A helical minibinder against a proteophosphoglycan from Pseudomonadota

The site on this proteophosphoglycan poses a problem of mixed chemistry. Leucines and aromatic rings form a hydrophobic patch, bordered by charged side chains and loops with exposed backbone. A binder has to cover the patch while giving those polar groups acceptable partners.

Target sequence: MTAGKLSEGTLSLPSSSPGPGREPQQCGEFAIRIGRDGTWYYLNSPIGRKPLVKLFSTVLRREPDGDYWLVTPYERGRIEVEDVPFVAVEVTAEGAGPAQRLRFRTNLDDEVVADKDHPIRVLQQPGTGEPTPYIMVRDGLEARLTRPVFYELVELGESRHEDGEEQLGVWSSGQFFLLGRTDAEA

Starting binder, 63 residues: MDIFENYDEIIEEAEEVTEEMINDPDDDDDSENDIEVLIPLVRLLRGKGNEDRIIIKELFKRR

Predicted structure:
């Protein structure tokens, strides 16, 4: 046993790590996909831990061109989103009439009240005409309503005759959100 | 404006989630997939080259 050998406590192995606060160095793609049911996949396997998925969602951004990215000061990477990144799985109504507040909860436990900044939007599918309802959660990131949630909106809604057409809509936060109508055009 | 708001809080939460994943593997197969996801997570939150810190941290915890 050689005393000069030194694996002893005199450390000779400090290495500098990259510092925090650097700009994103490179655009790339991650092997991450969000399915239509809100499931996140990595390398085509579901990510099973909800806290991990919630963490990824905090850095999710949608660019004006419609693409979705995970973005931090260090890295950015495009991901695939099959429809929208969230699913609204619950709605709760408080109050009545125009003062009603509709609070949605997503599959990742975000909550949002439908109002002028978080509108409900219903898209008619080309060809079939089937309604696909969405709620704006934040910054261009929407949640699709499940069918049970949409049916609850219909039950909370009311018809009104305005400008020669029949409209079905629902109140939240002083806003009347259109759910459907019978006019000839989209 | 919201891109790097609260980034320090996101990092602290990520470290907490990572610790929970390492210390509490829930399933045989899902545990393996969950750990592999730490690689893109660390790369995303701390940049390239910091994956080694996570691996070293895990090894020291097992010792």
């Amino acid at each position: 046993m050689t005393a000069g050998k030194l694996s002893e406590g005199t450390l000779s192995l400090p290495s500098s790590s990259p510092g925090p606060g650097r700009e994103p160095q490179q655009c790339g793609e991650f092997a991450i996909r969000i399915g239509r049911d809100g499931t996140w996949y990595y390398l085509n396997s579901p990510i099973g831990r909800k806290p991990l998925v919630k963490l990824f969602s905090t850095v999710l951004r949608r660019e004006p061109d419609g693409d979705y990215w995970l973005v931090t000061p260090y890295e950015r990477g495009r991901i695939e989103v099959e429809d929208v990144p969230f699913v609204a799985v619950e709605v709760t109504a408080e109050g009545a009439g125009p003062a009603q507040r509709l609070r949605f909860r997503t599959n990742l436990d975000d909550e949002v009240v439908a109002d002028k900044d978080h509108p409900i939007r219903v898209l008619q599918q080309p060809g079939t005409g089937e309604p696909t309802p969405y709620i704006m959660v934040r910054d261009g990131l929407e949640a699709r309503l499940t069918r049970p949630v949409f049916y609850e909106l219909v039950e909370l809604g009311e018809s009104r005759h305005e400008d020669g057409e029949e409209q079905l809509g629902v109140w939240s936060s002083g806003q009347f959100f259109l759910l459907g109508r019978t006019d000839a055009e989209a | 404006m919201d891109i790097f708001e609260n980034y320090d809080e996101i990092i602290e939460e990520a470290e907490e989630v990572t610790e929970e994943m390492i210390n509490d593997p829930d399933d045989d197969d899902d545990s393996e997939n969950d750990i592999e996801v730490l690689i893109p997570l660390v790369r995303l939150l701390r940049g390239k080259g910091n994956e080694d810190r996570i691996i070293i941290k895990e090894l020291f915890k097992r010792r």

Helix 2 of the binder initially lays V37, P40, L41 and L44 across the target's F30, Y42, L55 and F56, with salt bridges on either side, from binder D34 to target R49 and from binder R43 to target E75. Helix 1 runs alongside, meeting the target's P51, L52, L55, P73 and Y74. All structures and outcomes here are computational predictions, untested by experiment. Each trial edits the best design so far, called the parent sequence, and is compared with it.

1. P25K+N33I is predicted to bind worse than the parent sequence. Binder P25 lies in a loop without lasting target contact, while N33 in helix 2 hydrogen bonds to the backbone of the target's P46. An isoleucine side chain cannot make that bond, which may be the cost. However, the variant cannot be placed reliably, and losing the proline could also matter.

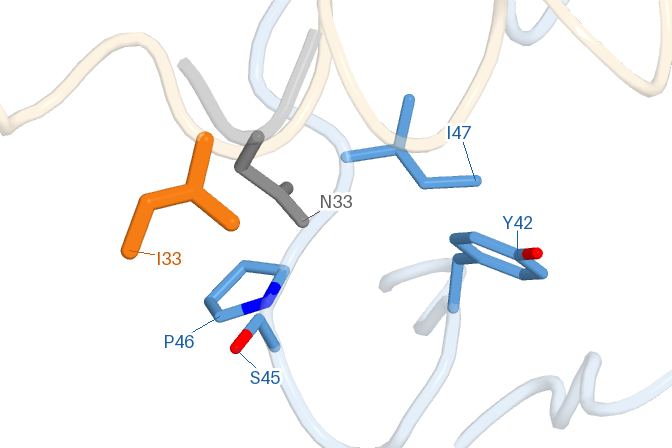
N33I laid onto the earlier pose near target Y42, S45, P46 and I47, with the old side chain gray, the new one orange and target residues blue. Here and below, any dashes link polar atoms that lie close in one sampled model; the description keeps to bonds found in a majority of the models.

2. P40L likely enhances binding by a large margin, and the variant becomes the parent sequence. Proline met the target's F30 and Y42; leucine keeps both and reaches F56. It probably fills this aromatic surface better, while restoring a backbone NH within helix 2. The binder also shifts, so that its D34 hydrogen bonds to the backbone of target G48 and R49, although its L44 gives up packing against target T72.

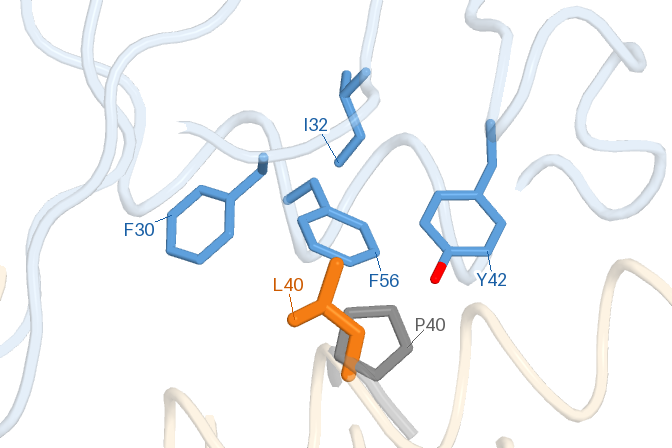
P40L with target F30, I32, Y42 and F56, the old binder laid onto the new pose.

3. With D28G+L41F, the target is expected to be held far more weakly. Binder loop position 28 makes no consistent contact before or after. In helix 2, F41 retains the leucine's contacts with target L55 and F56 and adds V59, but the binder moves and its V17 leaves target L52. The ring may be too bulky here, though the glycine's share cannot be separated.

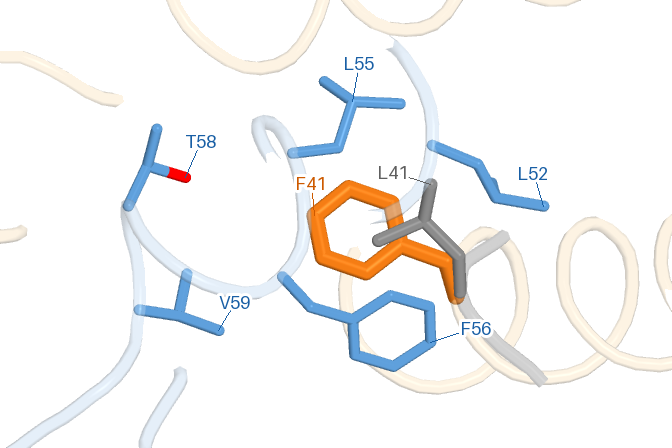
L41F among target L52, L55, F56, T58 and V59.

4. L45E leaves the modelled hold on the target much looser. Binder L45, in helix 2, only grazes the target's V59, T72 and Y74, yet with glutamate there is no dependable pose. A charge is probably costly to bury beside this largely nonpolar surface, or the leucine may support the binder's own fold.

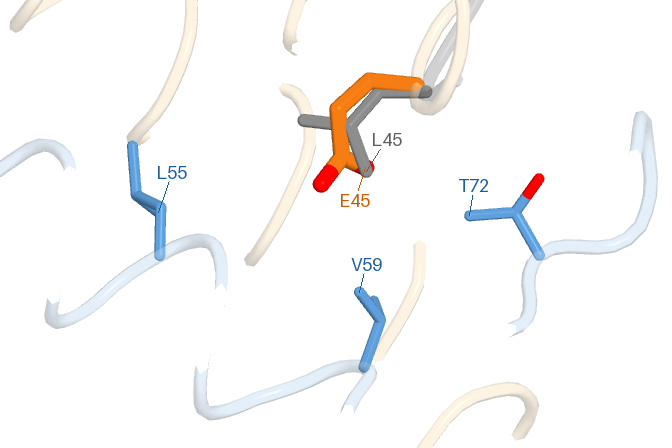
L45E beside target L55, V59 and T72.

5. V17I+R53E weakens predicted binding. In helix 1, isoleucine meets the same target residues as valine, P51, L52 and L55, while position 53 in helix 3 stays out of regular contact. As the pose moves, binder I3 loses target R61 and binder M21 loses target L52. The extra carbon finds no new partner, but the charge reversal on an already acidic binder could equally be responsible.

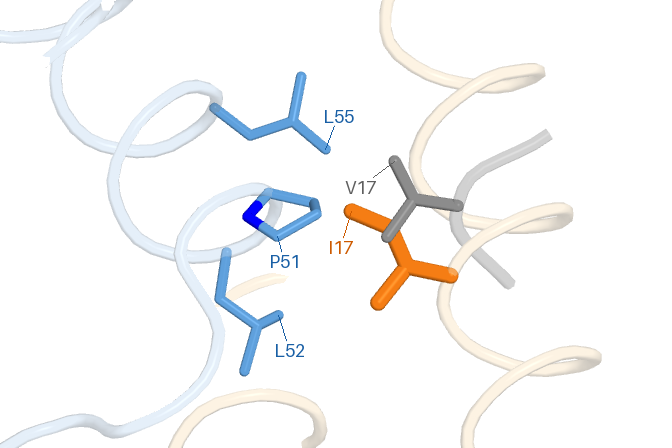
V17I against target P51, L52 and L55.

6. The expected effect of L41F alone on affinity is strongly detrimental. The ring touches target L55 and F56, just as leucine did. Helix 1 is rearranged: its A14 gains target L55, but V17 and M21 lose target L52, and Y7 loses target Y74. The loss now belongs to this one edit, and suggests that in these surroundings the ring displaces the binder.

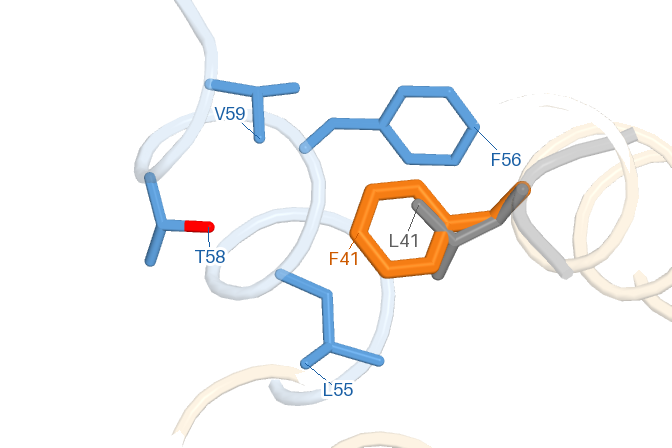
L41F with target L55, F56, T58 and V59, the old binder laid onto the new pose.

7. D28E+V37A comes out about equivalent in predicted binding, so the parent sequence stays. Binder position 28 again has no lasting partner. Alanine at 37 keeps the target's Y42, I47 and F56 but gives up L52. Nearby, binder N33 gains target S45 and a backbone hydrogen bond to target Y42, and binder D34 gains target I47. The smaller residue may let this end of helix 2 settle closer, offsetting the lost packing.

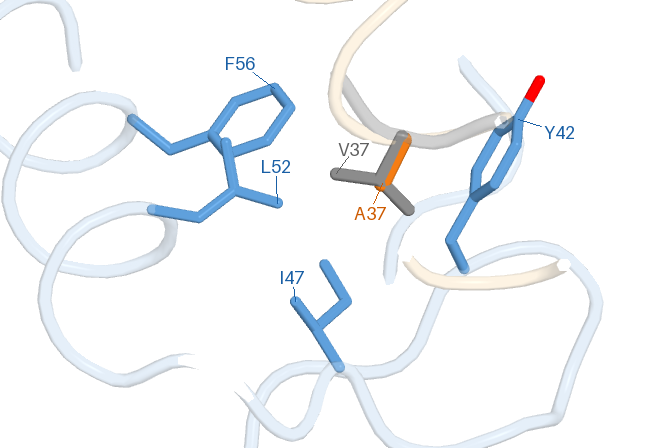
V37A with target Y42, I47, L52 and F56, the old binder laid onto the new pose.

8. L40V+L44A likely has little effect on binding and is not carried forward. Binder V40 keeps target F30 and Y42 but loses F56. Binder A44 loses target F56, L70 and E75, retaining F30 and the backbone hydrogen bond to T72, which needs no particular side chain. The contacts do not explain why so much trimming is tolerated, but they caution against crediting the gain in trial 2 solely to reaching F56.

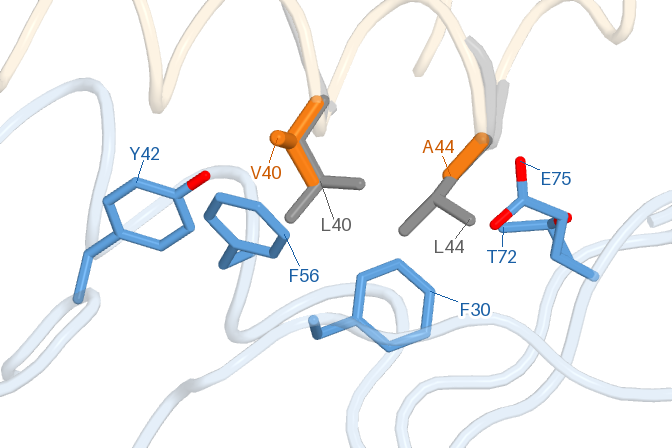
L40V+L44A with target F30, Y42, F56, T72 and E75, the old binder laid onto the new pose.

9. With R46H, the model expects the target to be held more weakly. The arginine, late in helix 2, only brushes target Y74, and histidine makes similarly faint contact with Y74 and L11. Binder Y7 loses target Y74, but that also happened in the two preceding neutral trials. The contacts offer little explanation; arginine's charge or greater helix propensity may matter.

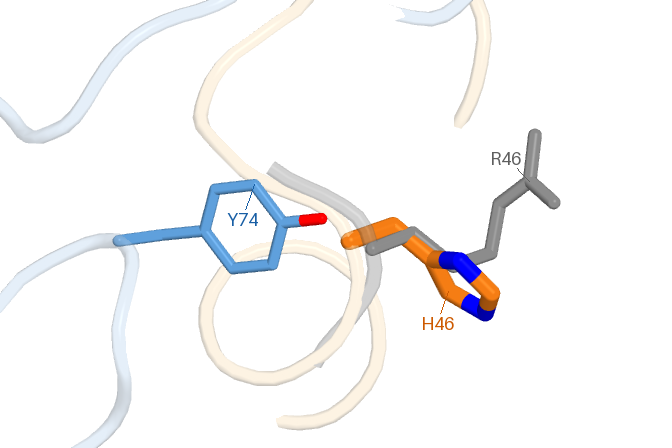
R46H near target Y74, the old binder laid onto the new pose.

10. E32S+F60M loosens the predicted hold. Neither binder position, in helices 2 and 3 respectively, keeps up contact with the target before or after. Still, the pose changes: binder N33 and D34 lose their hydrogen bonds to the backbone of target P46 and R49, although D34 gains a salt bridge to R49. The effect is presumably indirect, through the binder's own structure, and cannot be assigned to either edit.

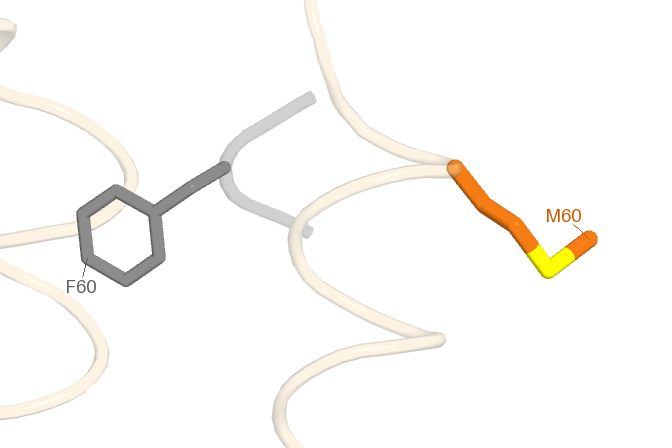
F60M, the old binder laid onto the new pose, with no target residue close enough to draw.

11. D34I weakens binding in the model. The aspartate in helix 2 hydrogen bonds to the backbone of target G48 and R49 and lies against those residues and L52. Isoleucine merely skims I47 and L52. Binder D29 picks up a salt bridge to target R49, evidently without making up the loss. A carboxylate seems suited to this loop because it can accept hydrogen bonds from backbone NH groups.

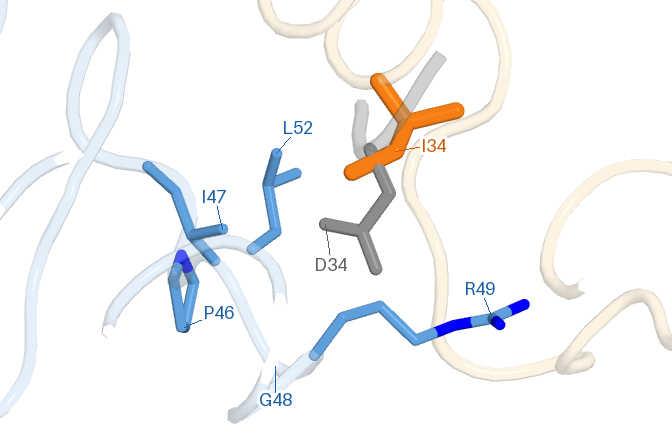
D34I beside target P46, I47, G48, R49 and L52.

12. For R43K+N50L, the computed effect on affinity is detrimental. Lysine preserves the salt bridge from helix 2 to target E75, binder position 50 in helix 3 has no regular partner either way, and binder L40 even gains target I32. These contacts do not account for the decline. Lysine may pair less well than arginine, or the new leucine may disturb helix 3.

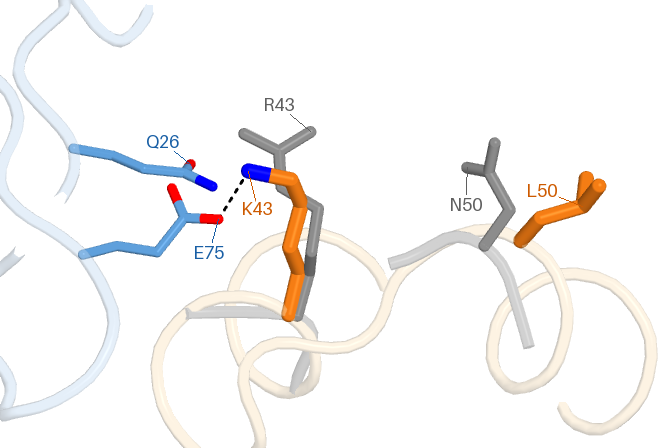
R43K+N50L with target Q26 and E75, the old binder laid onto the new pose.

13. R43K+R53L is predicted to bind worse. This time the lysine scarcely reaches target E75 and the salt bridge is gone, while binder Y7 and L44 gain target T72. Binder position 53 remains without steady contact. Both lysine variants decline, hinting that arginine's longer, forked side chain suits E75, but each also carries a helix 3 edit.

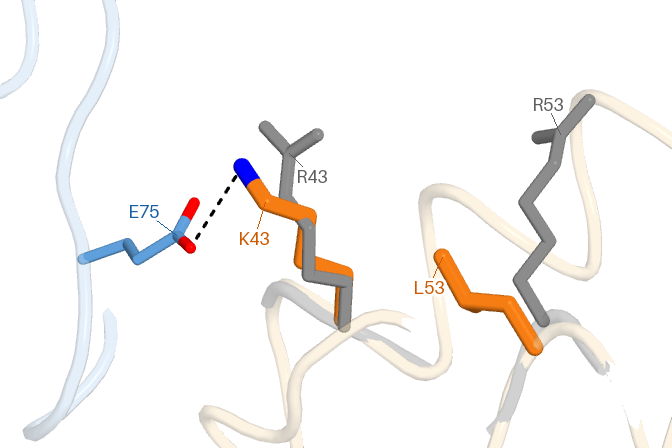
R43K+R53L with target E75, the old binder laid onto the new pose.

14. V37A+L41F likely enhances binding, and the variant becomes the parent sequence. Binder A37 keeps target Y42, I47 and F56, while F41 covers L55, F56 and V59. Binder A14 gains target L55, N33 gains target S45, and M1 forms a backbone hydrogen bond to target R61. L41F alone was strongly unfavorable and V37A was neutral alongside D28E, so the benefit appears to need both. Positions 37 and 41 lie one helical turn apart, and shrinking the first plausibly lets the ring fit. Reaching V59 is not sufficient, since that also occurred in trial 3.

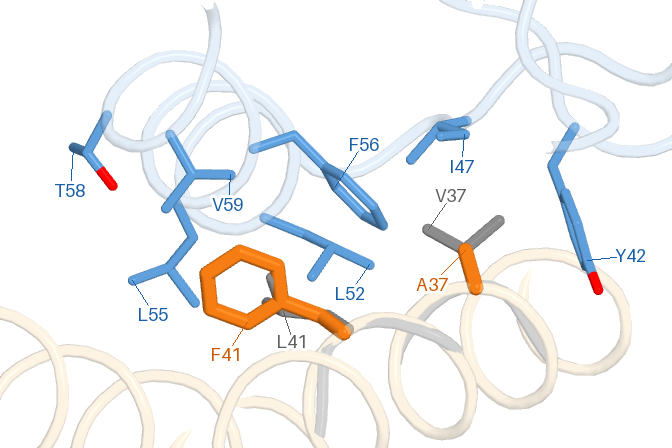
V37A+L41F with target Y42, I47, L52, L55, F56 and V59, the old binder laid onto the new pose.

15. With R46H on this new parent sequence, the target is expected to be held more weakly. Binder R46 now rests against the target's L13 and P14, whereas histidine only grazes P18 and Y74. Helix 1 loses contacts too, including the hydrogen bond from its E15 to the backbone of target L13. Arginine's reach may help here, though histidine was also unfavorable when those contacts were absent.

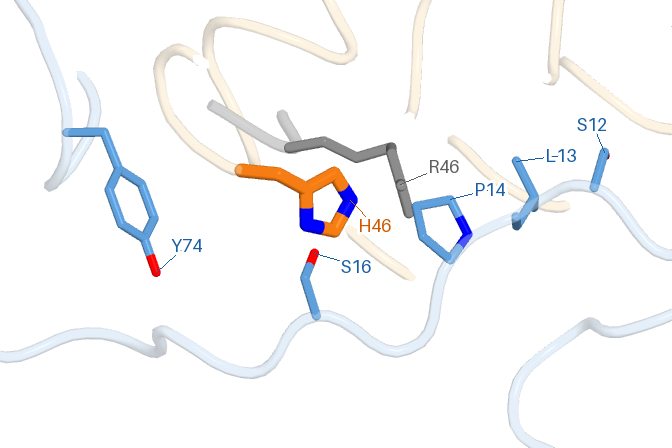
R46H near target S12, L13, P14, S16 and Y74.

16. N6R+E36L leaves the modelled hold far looser. Leucine at binder position 36 lies against target Y42, as glutamate did. Binder N6 had no lasting contact, but arginine there brings a positive charge close to target R61. Helix 1 loses its contact with target P18, its E13 contact with target L55 and its hydrogen bond to target L13. Repulsion is a plausible cause, though neither edit is tested alone.

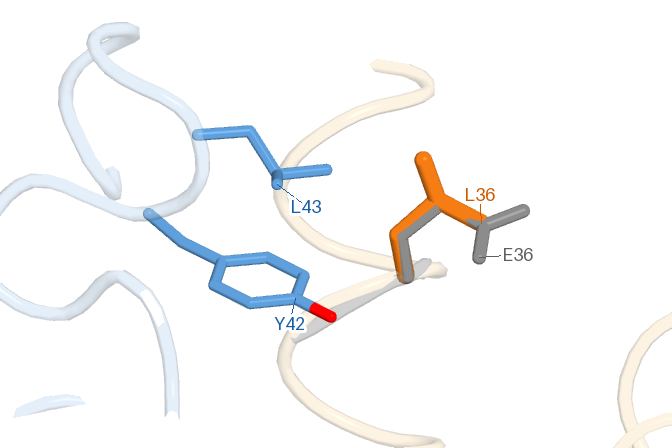
E36L beside target Y42 and L43.

The best design overall comes from trial 14 and carries V37A+P40L+L41F. It is predicted to bind far better than the starting binder, with a confidently modelled interface.

Final sequence: MDIFENYDEIIEEAEEVTEEMINDPDDDDDSENDIEALILFVRLLRGKGNEDRIIIKELFKRR

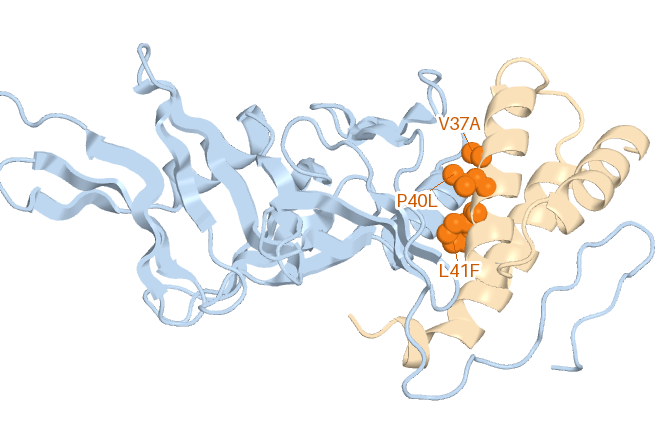
The final complex, target pale blue and binder pale orange, with side chains that differ from the start as orange spheres.

The predictions favor a hydrophobic face on helix 2 whose side chains are sized to fit together. Binder position 40 prefers leucine to proline over target F30, Y42 and F56, and phenylalanine at 41 suits target L55, F56 and V59 only with alanine at 37. Binder L44 extends this face, although alanine there is tolerated together with V40. Helix 1 supports it, with Y7 on target P73 and Y74 and V17 on target P51, L52 and L55.

At the edges, the predictions favor aspartate at binder position 34 for the backbone of target G48 and R49, and arginine over histidine at 46. With less certainty, they favor keeping binder N33 for the backbone around target P46 and binder R43 for target E75. They argue against glutamate at binder position 45, a ring at 41 beside valine at 37, isoleucine at 34 and, tentatively, a positive charge near target R61.